Designing an antibody Fv against a Roseateles plasmid stabilization protein

This site on a plasmid stabilization protein from Roseateles poses a mixed chemical problem. Its helices and a neighbouring strand place greasy side chains among charged and polar ones, so a binder must cover nonpolar surface while compensating any polar groups it removes from water.

Target sequence: MRVHLLPEAEQDLIAIHEYIARHDRRRALAFVLSLRDKIEALSHMPDAHPFIGRGDVRRRLHGRYVILFRLDLARSRVTVQRVLHSAQDLEKLELL

Starting Fv: VH: EVQLLESGGGLVQPGGSLRLSCAASGFDFEPYTMGWVRQAPGKGLEWVSSITGIIIQTYYADSVKGRFTISRDNSKNTLYLQMNSLRAEDTAVYYCAKPWAFKGSFFFDYWGQGTLVTVSS VL: DIQMTQSPSSLSASVGDRVTITCRASQYIRSSLNWYQQKPGKAPKLLIYSASSLQSGVPSRFSGSGSGTDFTLTISSLQPEDFATYYCQQTRTYPWTFGQGTKVEIK

Structure prediction before any mutation:
Amino acid sequence: MRVHLLPEAEQDLIAIHEYIARHDRRRALAFVLSLRDKIEALSHMPDAHPFIGRGDVRRRLHGRYVILFRLDLARSRVTVQRVLHSAQDLEKLELL
Amino acid sequence: EVQLLESGGGLVQPGGSLRLSCAASGFDFEPYTMGWVRQAPGKGLEWVSSITGIIIQTYYADSVKGRFTISRDNSKNTLYLQMNSLRAEDTAVYYCAKPWAFKGSFFFDYWGQGTLVTVSS
Amino acid sequence: DIQMTQSPSSLSASVGDRVTITCRASQYIRSSLNWYQQKPGKAPKLLIYSASSLQSGVPSRFSGSGSGTDFTLTISSLQPEDFATYYCQQTRTYPWTFGQGTKVEIK
């Protein structure tokens, strides 16, 4: 399956990099590259990840962050909605 | 300091090809979306193409789809635009630009000096 | 695609004048609207992002307002260095689109 990021998820990844880079630029890059690896790995067995209880949105954890995504089986696509700090209130999010 | 330096512009005949380069320095290149914006002589700005950094995704204006290919080489901190099947209406100054993301929006906070592409018989 | 329409296409003004430029989106873009200044022979310079946020280093006489589809750039007291062309841009959705520009000239 192909992995696709919504613009909001791209913005989330950039914001995560910048947050960490304020203190440690090497760690910031290494961390977002590890997030990339987790996101790309969703191309394999994406339906193994649990739903969050909001429609068909699923989650994958990485450190203190959660990757929120949907499956579009008709298009063989995994669509990453957001990448958020795990303390975020998921009920307030606008998901597509 | 963020710096973007375009090169590869010049005179080319219709149907020809050019490859533009943009050398980036002063920031961690790999995580950022990068873009090309062009301006025909005496005309307004036109977004041409963007490429995302962390998960590679490419976007194109309809006017260039199928003819232009954006790419990047993170080991060289360089953005590219391969322009094929050039037409007279592609004549423009081509700017490399670095978008920044904040509050659900992108905006171009850094621009290169531009490189002129002239497509003429 | 979202079309961006600027008004006016050009204007003449004197130093000290209040200048207002408008930008209308053909579809809802929330606040994903930026303003750029461009002088002849130079690359554009960001003034305002996210409709109303002033970019660092930009004088406070520049302000932006609006949301949804109707946006305004205001220069409260025009200075000699403000004679330039101004562009709005939406970045809500691809393709990212610019307005046609507004040229501000000395009267």
């Amino acid at each position: 399956m192909r992995v696709h990021l919504l613009p909001e998820a791209e913005q989330d990844l950039i914001a995560i990099h910048e947050y960490i880079a304020r203190h440690d630029r090497r760690r910031a890059l290494a961390f977002v590259l590890s997030l990339r690896d987790k996101i790309e790995a969703l191309s394999h067995m994406p339906d193994a990840h649990p739903f969050i209880g909001r429609g068909d949105v699923r989650r994958r954890l990485h450190g203190r962050y959660v990757i929120l995504f949907r499956l579009d089986l008709a298009r063989s696509r995994v669509t990453v909605q957001r990448v958020l700090h795990s303390a975020q209130d998921l009920e307030k999010l606008e998901l597509l | 300091e963020v710096q973007l330096l375009e090169s590869g512009g010049g005179l080319v005949q219709p149907g020809g090809s050019l490859r533009l380069s943009c050398a980036a320095s002063g920031f961690d290149f790999e995580p950022y979306t990068m873009g090309w914006v062009r301006q025909a002589p005496g005309k307004g700005l036109e977004w041409v193409s963007s490429i995302t950094g962390i998960i590679i995704q490419t976007y194109y204006a309809d006017s260039v789809k199928g003819r232009f290919t954006i790419s990047r080489d993170n080991s060289k901190n360089t953005l590219y635009l391969q322009m094929n099947s050039l037409r007279a209406e592609d004549t423009a100054v081509y700017y490399c630009a670095k978008p920044w993301a904040f509050k659900g929006s992108f905006f171009f906070d850094y621009w290169g000096q531009g490189t002129l592409v002239t497509v003429s018989s | 695609d979202i079309q961006m329409t600027q008004s006016p296409s050009s204007l003449s003004a004197s130093v000290g004048d209040r200048v207002t430029i408008t930008c209308r989106a053909s579809q809802y873009i929330r606040s994903s609207l930026n303003w750029y200044q461009q002088k002849p022979g130079k690359a554009p310079k960001l003034l305002i992002y996210s409709a109303s946020s002033l970019q660092s280093g930009v004088p406070s006489r520049f302000s932006g307002s609006g949301s949804g589809t109707d946006f305004t750039l205001t220069i409260s007291s025009l200075q000699p260095e403000d004679f330039a062309t101004y562009y709005c841009q939406q970045t809500r959705t691809y393709p990212w689109t610019f307005g046609q520009g507004t040229k501000v000239e000395i009267k």

Binder residues are marked HC for heavy chain or LC for light chain, and unmarked residues belong to the target. Numbering runs sequentially along each chain. All structures, and all verdicts on whether a mutation helps, harms or leaves binding alone, come from computation rather than measurement.

What does HC Glu30→Ile, in CDR-H1, do to the starting design?

Prediction: The design is more likely to bind, by the model, and becomes the current lead. The glutamate forms a salt bridge with target Arg36, whereas isoleucine rests against Leu29. A nonpolar contact may be worth more here than an ion pair that competes with water.

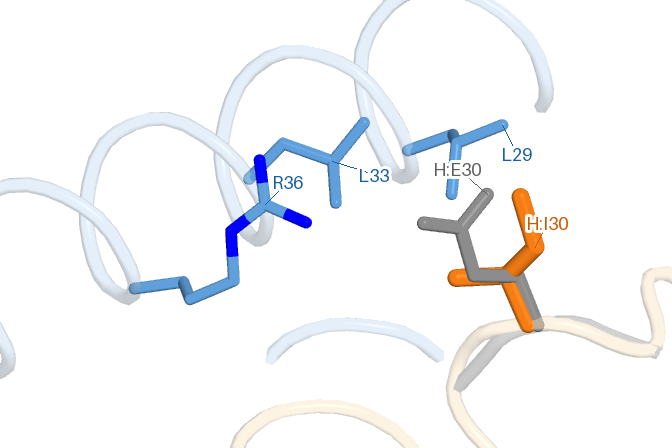
HC Glu30→Ile, with the old side chain in gray, the new one in orange, and target Leu29, Leu33 and Arg36 in blue. Throughout, dashed lines are the polar contacts of just the one model drawn; the text follows the consensus of the predictions, so the two can differ.

How does HC Gln57→Asn fare in CDR-H2?

Prediction: It scores below the current lead, so glutamine stays. Glutamine lies against target His4 and Leu5 and hydrogen-bonds to the Leu5 backbone. Asparagine only grazes this strand, probably because its amide sits on a stalk one carbon shorter. Elsewhere, HC Tyr32 loses its packing against Glu18, and the HC Ser105 backbone loses a hydrogen bond to Gln11.

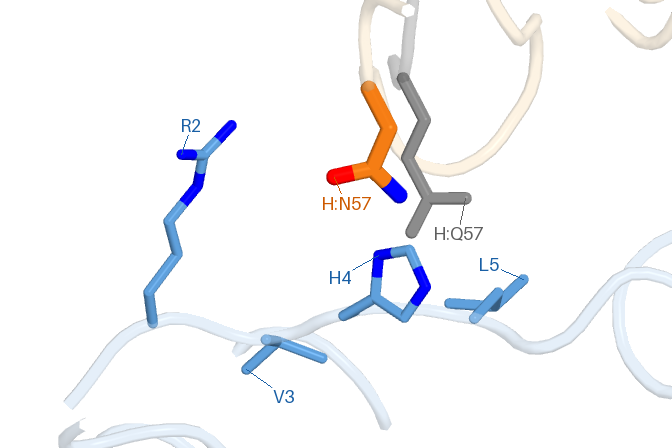
HC Gln57→Asn beside target Arg2, Val3, His4 and Leu5.

What follows from HC Trp100→Asn in CDR-H3?

Prediction: This design scores above the current lead and replaces it. The bulky tryptophan hardly reaches target Glu18, while asparagine settles against it, suggesting that a small polar group suits this acidic spot. Contacts also shift in CDR-H1: HC Tyr32 gains packing and a hydrogen bond with His17, and HC Pro31 takes over the Leu29 contact from HC Ile30.

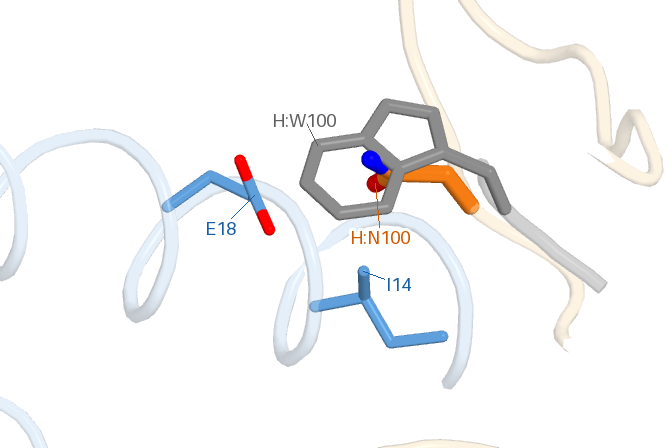
HC Trp100→Asn with target Ile14 and Glu18.

Where does HC Phe27→Tyr, in CDR-H1, leave the design?

Prediction: It is about level with the current lead, which keeps phenylalanine. Either ring merely brushes target Arg25, and the added hydroxyl finds no evident partner on the target.

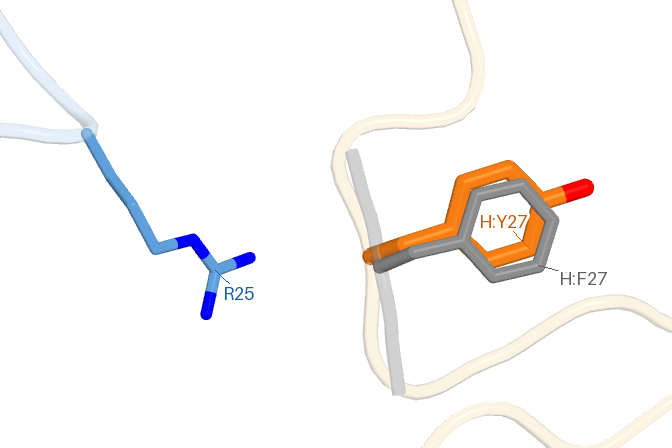
HC Phe27→Tyr near target Arg25.

What is the effect of HC Thr52→Ile in CDR-H2?

Prediction: Binding is about as likely as before, by the model, and the mutation is not adopted. Both branched side chains sit against target Glu10. HC Asp28 gains packing against Arg25 and LC Tyr94 gains a hydrogen bond to Glu10, but these additions bring no clear advantage.

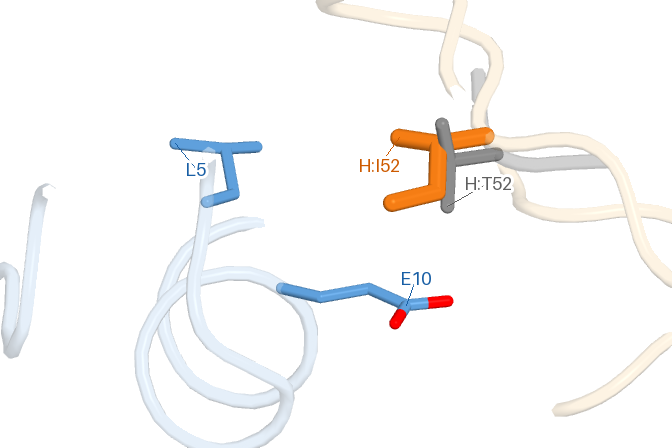
HC Thr52→Ile with target Leu5 and Glu10.

How does the design respond to HC Pro31→Val in CDR-H1?

Prediction: The model rates it more likely to bind, making it the current lead. Proline touches target His17, Leu29 and Val32, and valine keeps only His17 and Val32, so the contacts do not explain the gain. One possibility is that removing proline's ring relaxes the loop while preserving a small nonpolar side chain.

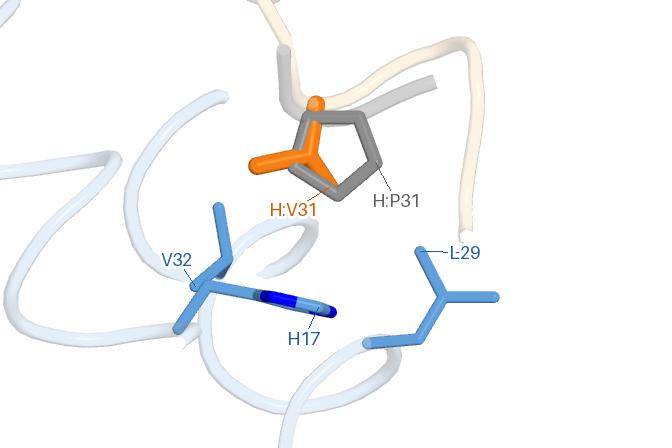
HC Pro31→Val with target His17, Leu29 and Val32.

What happens with HC Gly104→Ser in CDR-H3?

Prediction: The design scores roughly even with the current lead, and glycine remains. Glycine makes only glancing contact with target Gln11. Serine skims both Gln11 and Arg82, apparently too lightly to matter.

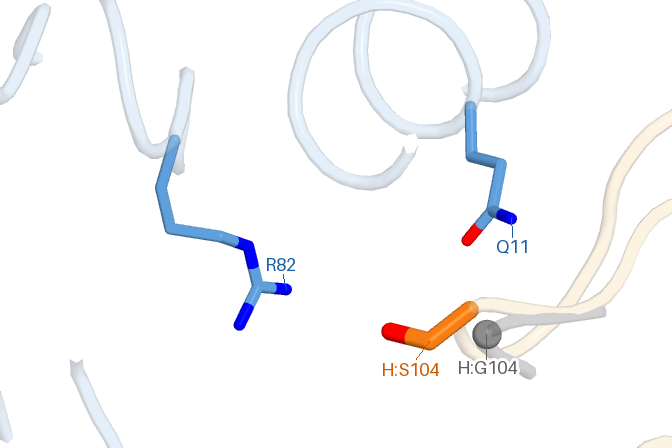
HC Gly104→Ser near target Gln11 and Arg82.

How does HC Pro99→Val, in the same loop, compare?

Prediction: It scores above the current lead and is carried forward. Proline has no consistent contact with the target, and valine only just reaches Ile14. Meanwhile, the backbone hydrogen bond to Gln11 passes from HC Ser105 to HC Gly104. With so little direct contact, the benefit may come from a change in how the loop sits.

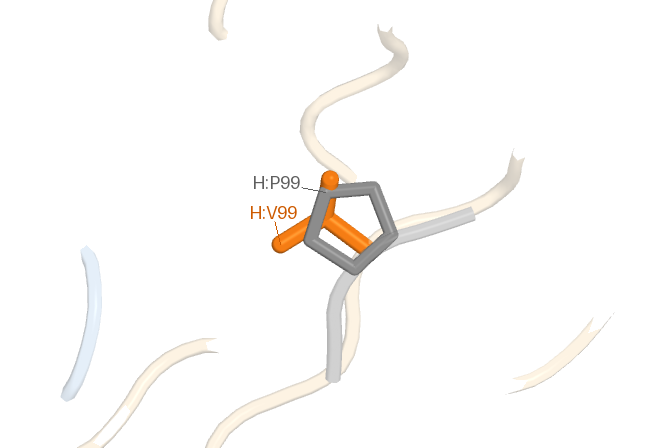
HC Pro99→Val, with no target residue close enough to be drawn.

What comes of HC Ile55→Val in CDR-H2?

Prediction: The modelled likelihood of binding is essentially unchanged, and the current lead retains isoleucine. Isoleucine spans target Leu5, Ile39 and Glu40, while the shorter valine meets only Leu5. The extra reach seems dispensable, at least while a branched nonpolar group stays against the strand.

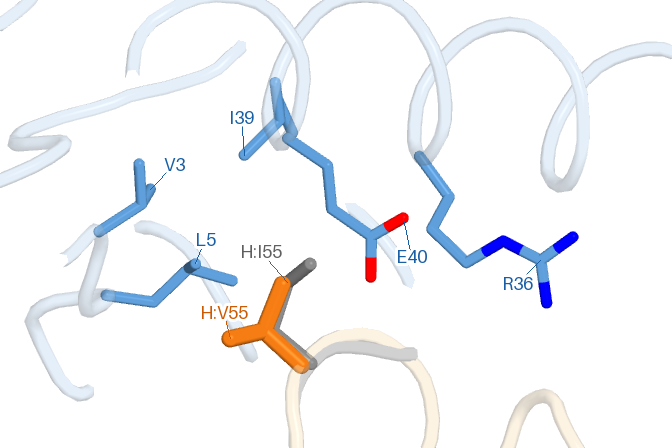
HC Ile55→Val among target Val3, Leu5, Arg36, Ile39 and Glu40.

What does the model make of HC Gly104→Thr in CDR-H3?

Prediction: It scores about the same as the current lead and is set aside. Both residues hydrogen-bond to target Gln11 through their backbone. That interaction needs no particular side chain, which fits the similar result with serine.

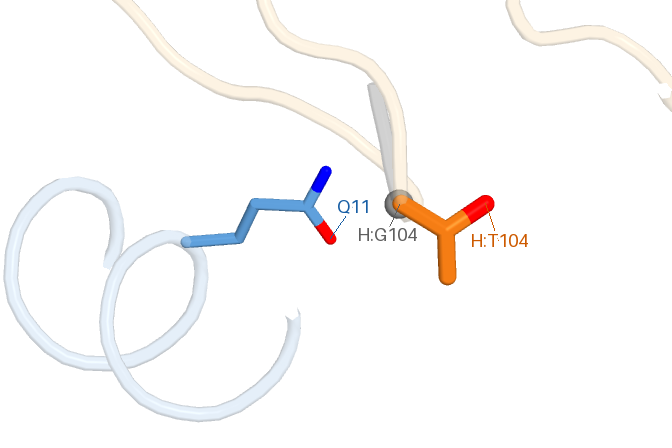
HC Gly104→Thr beside target Gln11.

How does HC Phe27→Ser play out in CDR-H1?

Prediction: The design is less likely to bind, by the model, and the current lead stands. Phenylalanine's faint contact with target Arg25 gives way to a faint one between serine and Leu29. HC Phe106 gains contact with Ile14, but HC Asp28 loses its packing against Leu29, and HC Asn100 loses the hydrogen bond it makes to Glu18 in the current lead. Since tyrosine is tolerated here, an aromatic ring may support the binder's own loop structure.

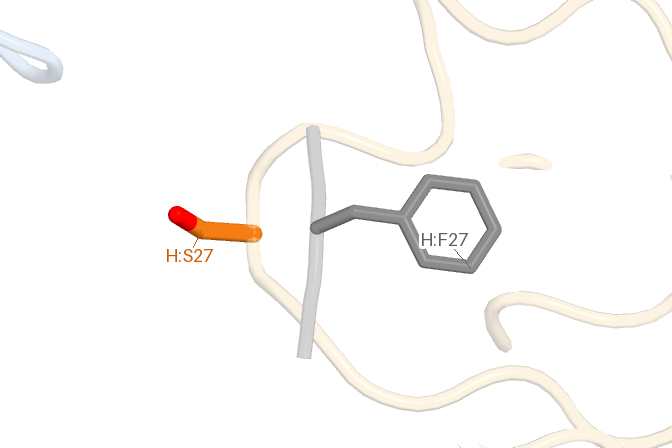
HC Phe27→Ser, with the old binder laid onto the new pose and no target residue near enough to be drawn.

What results from HC Tyr32→Val in CDR-H1?

Prediction: This design scores below the current lead and is dropped. Tyrosine lies across target Ile14, His17 and Glu18 and hydrogen-bonds to both His17 and Glu18. Valine, short and nonpolar, makes no lasting contact, which plausibly accounts for the decline. The packing of HC Ile30 against Leu33 and the hydrogen bond from HC Asn100 to Glu18 also disappear.

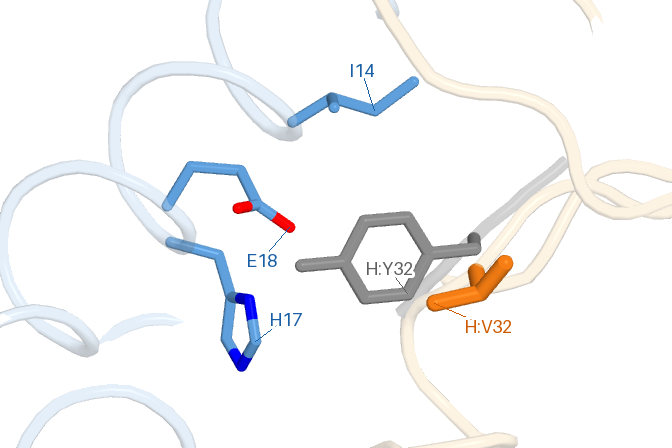
HC Tyr32→Val with target Ile14, His17 and Glu18.

Where does HC Asn100→Lys, in CDR-H3, place the design?

Prediction: It scores below the current lead, so asparagine is kept. Lysine still lies against target Glu18, but it loses the hydrogen bond and forms no salt bridge despite its opposite charge. Taken with the tryptophan comparison, this suggests that a compact amide fits better than a long or bulky side chain.

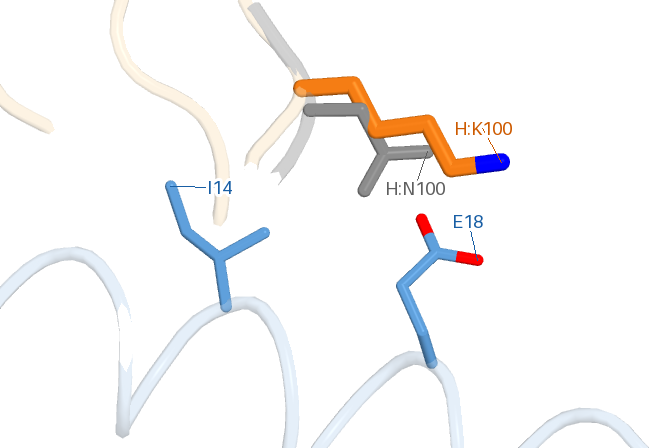
HC Asn100→Lys with target Ile14 and Glu18.

How does HC Tyr32→Lys turn out in CDR-H1?

Prediction: By the model, binding becomes less likely, and tyrosine stays. Lysine hydrogen-bonds to target His17 and forms a salt bridge with Glu18, but gives up the ring's packing against Ile14, His17 and Glu18. HC Asn100 also loses its hydrogen bond to Glu18. As with valine, the missing aromatic surface is a likely cause, and a charge pair does not appear to repay it.

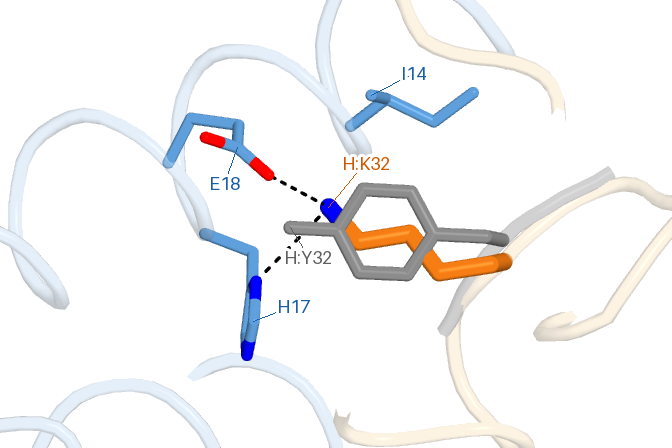
HC Tyr32→Lys beside target Ile14, His17 and Glu18.

What does HC Gln57→Trp do in CDR-H2?

Prediction: The design scores far below the current lead and is rejected. Tryptophan contacts target Leu5, Glu10, Leu13 and Ile14 and hydrogen-bonds to Glu10, but it lacks glutamine's bond to the Leu5 backbone, just as asparagine does. In CDR-H3, HC Asn100 loses its packing and hydrogen bond with Glu18, and HC Gly104 loses its backbone bond to Gln11. The large ring may win its own contacts by displacing the binder from others.

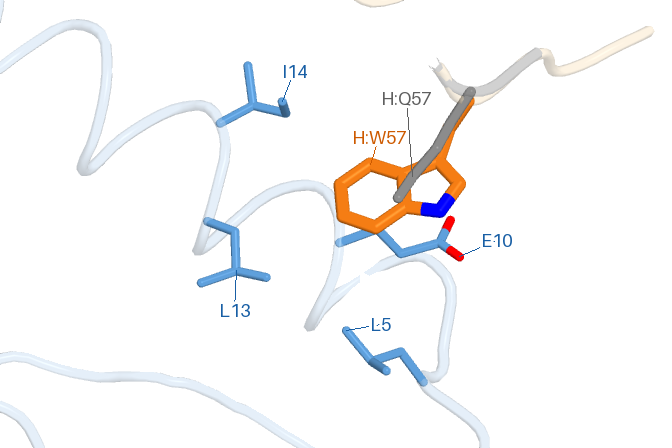
HC Gln57→Trp with target Leu5, Glu10, Leu13 and Ile14, the old binder laid onto the new pose.

The best design overall carries HC Glu30→Ile/Pro31→Val/Pro99→Val/Trp100→Asn. It scores far above the starting design, and its interface is predicted with confidence.

Final Fv: VH: EVQLLESGGGLVQPGGSLRLSCAASGFDFIVYTMGWVRQAPGKGLEWVSSITGIIIQTYYADSVKGRFTISRDNSKNTLYLQMNSLRAEDTAVYYCAKVNAFKGSFFFDYWGQGTLVTVSS VL: DIQMTQSPSSLSASVGDRVTITCRASQYIRSSLNWYQQKPGKAPKLLIYSASSLQSGVPSRFSGSGSGTDFTLTISSLQPEDFATYYCQQTRTYPWTFGQGTKVEIK

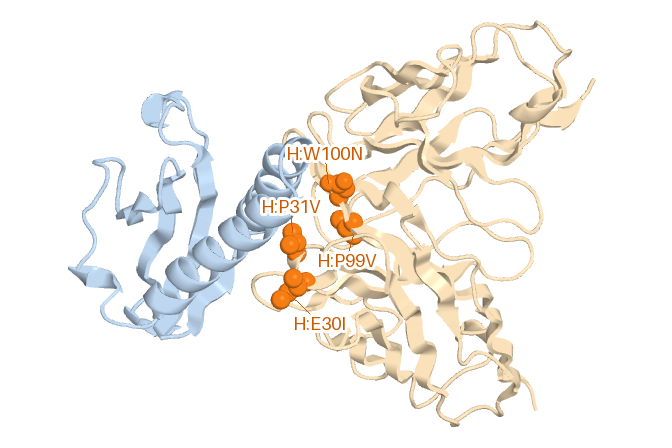
The whole final complex, with the target in pale blue, the binder in pale orange and the side chains that differ from the start as orange spheres.

The predictions favor a heavy-chain interface that pairs compact nonpolar side chains with well-placed hydrogen bonds. On the nonpolar side, HC Ile30 meets target Leu33, HC Val31 meets His17 and Val32, and either isoleucine or valine at HC position 55 covers Leu5. HC Asp28, HC Thr33, HC Ile54, HC Ala101 and HC Phe106 also contact the target, though no mutation tests their importance.

The clearest polar preferences are tyrosine at HC position 32, for packing and hydrogen bonding along the helix bearing His17 and Glu18; glutamine at HC position 57, for reaching the Leu5 backbone; and asparagine at HC position 100, for pairing with Glu18. Behind these contacts, the model prefers an aromatic ring at HC position 27 and valine over proline at HC position 99, while HC positions 52 and 104 tolerate the mutations tried. The predictions argue against shortening or enlarging HC Gln57, removing the rings of HC Phe27 or HC Tyr32, and placing lysine opposite Glu18 for its charge alone.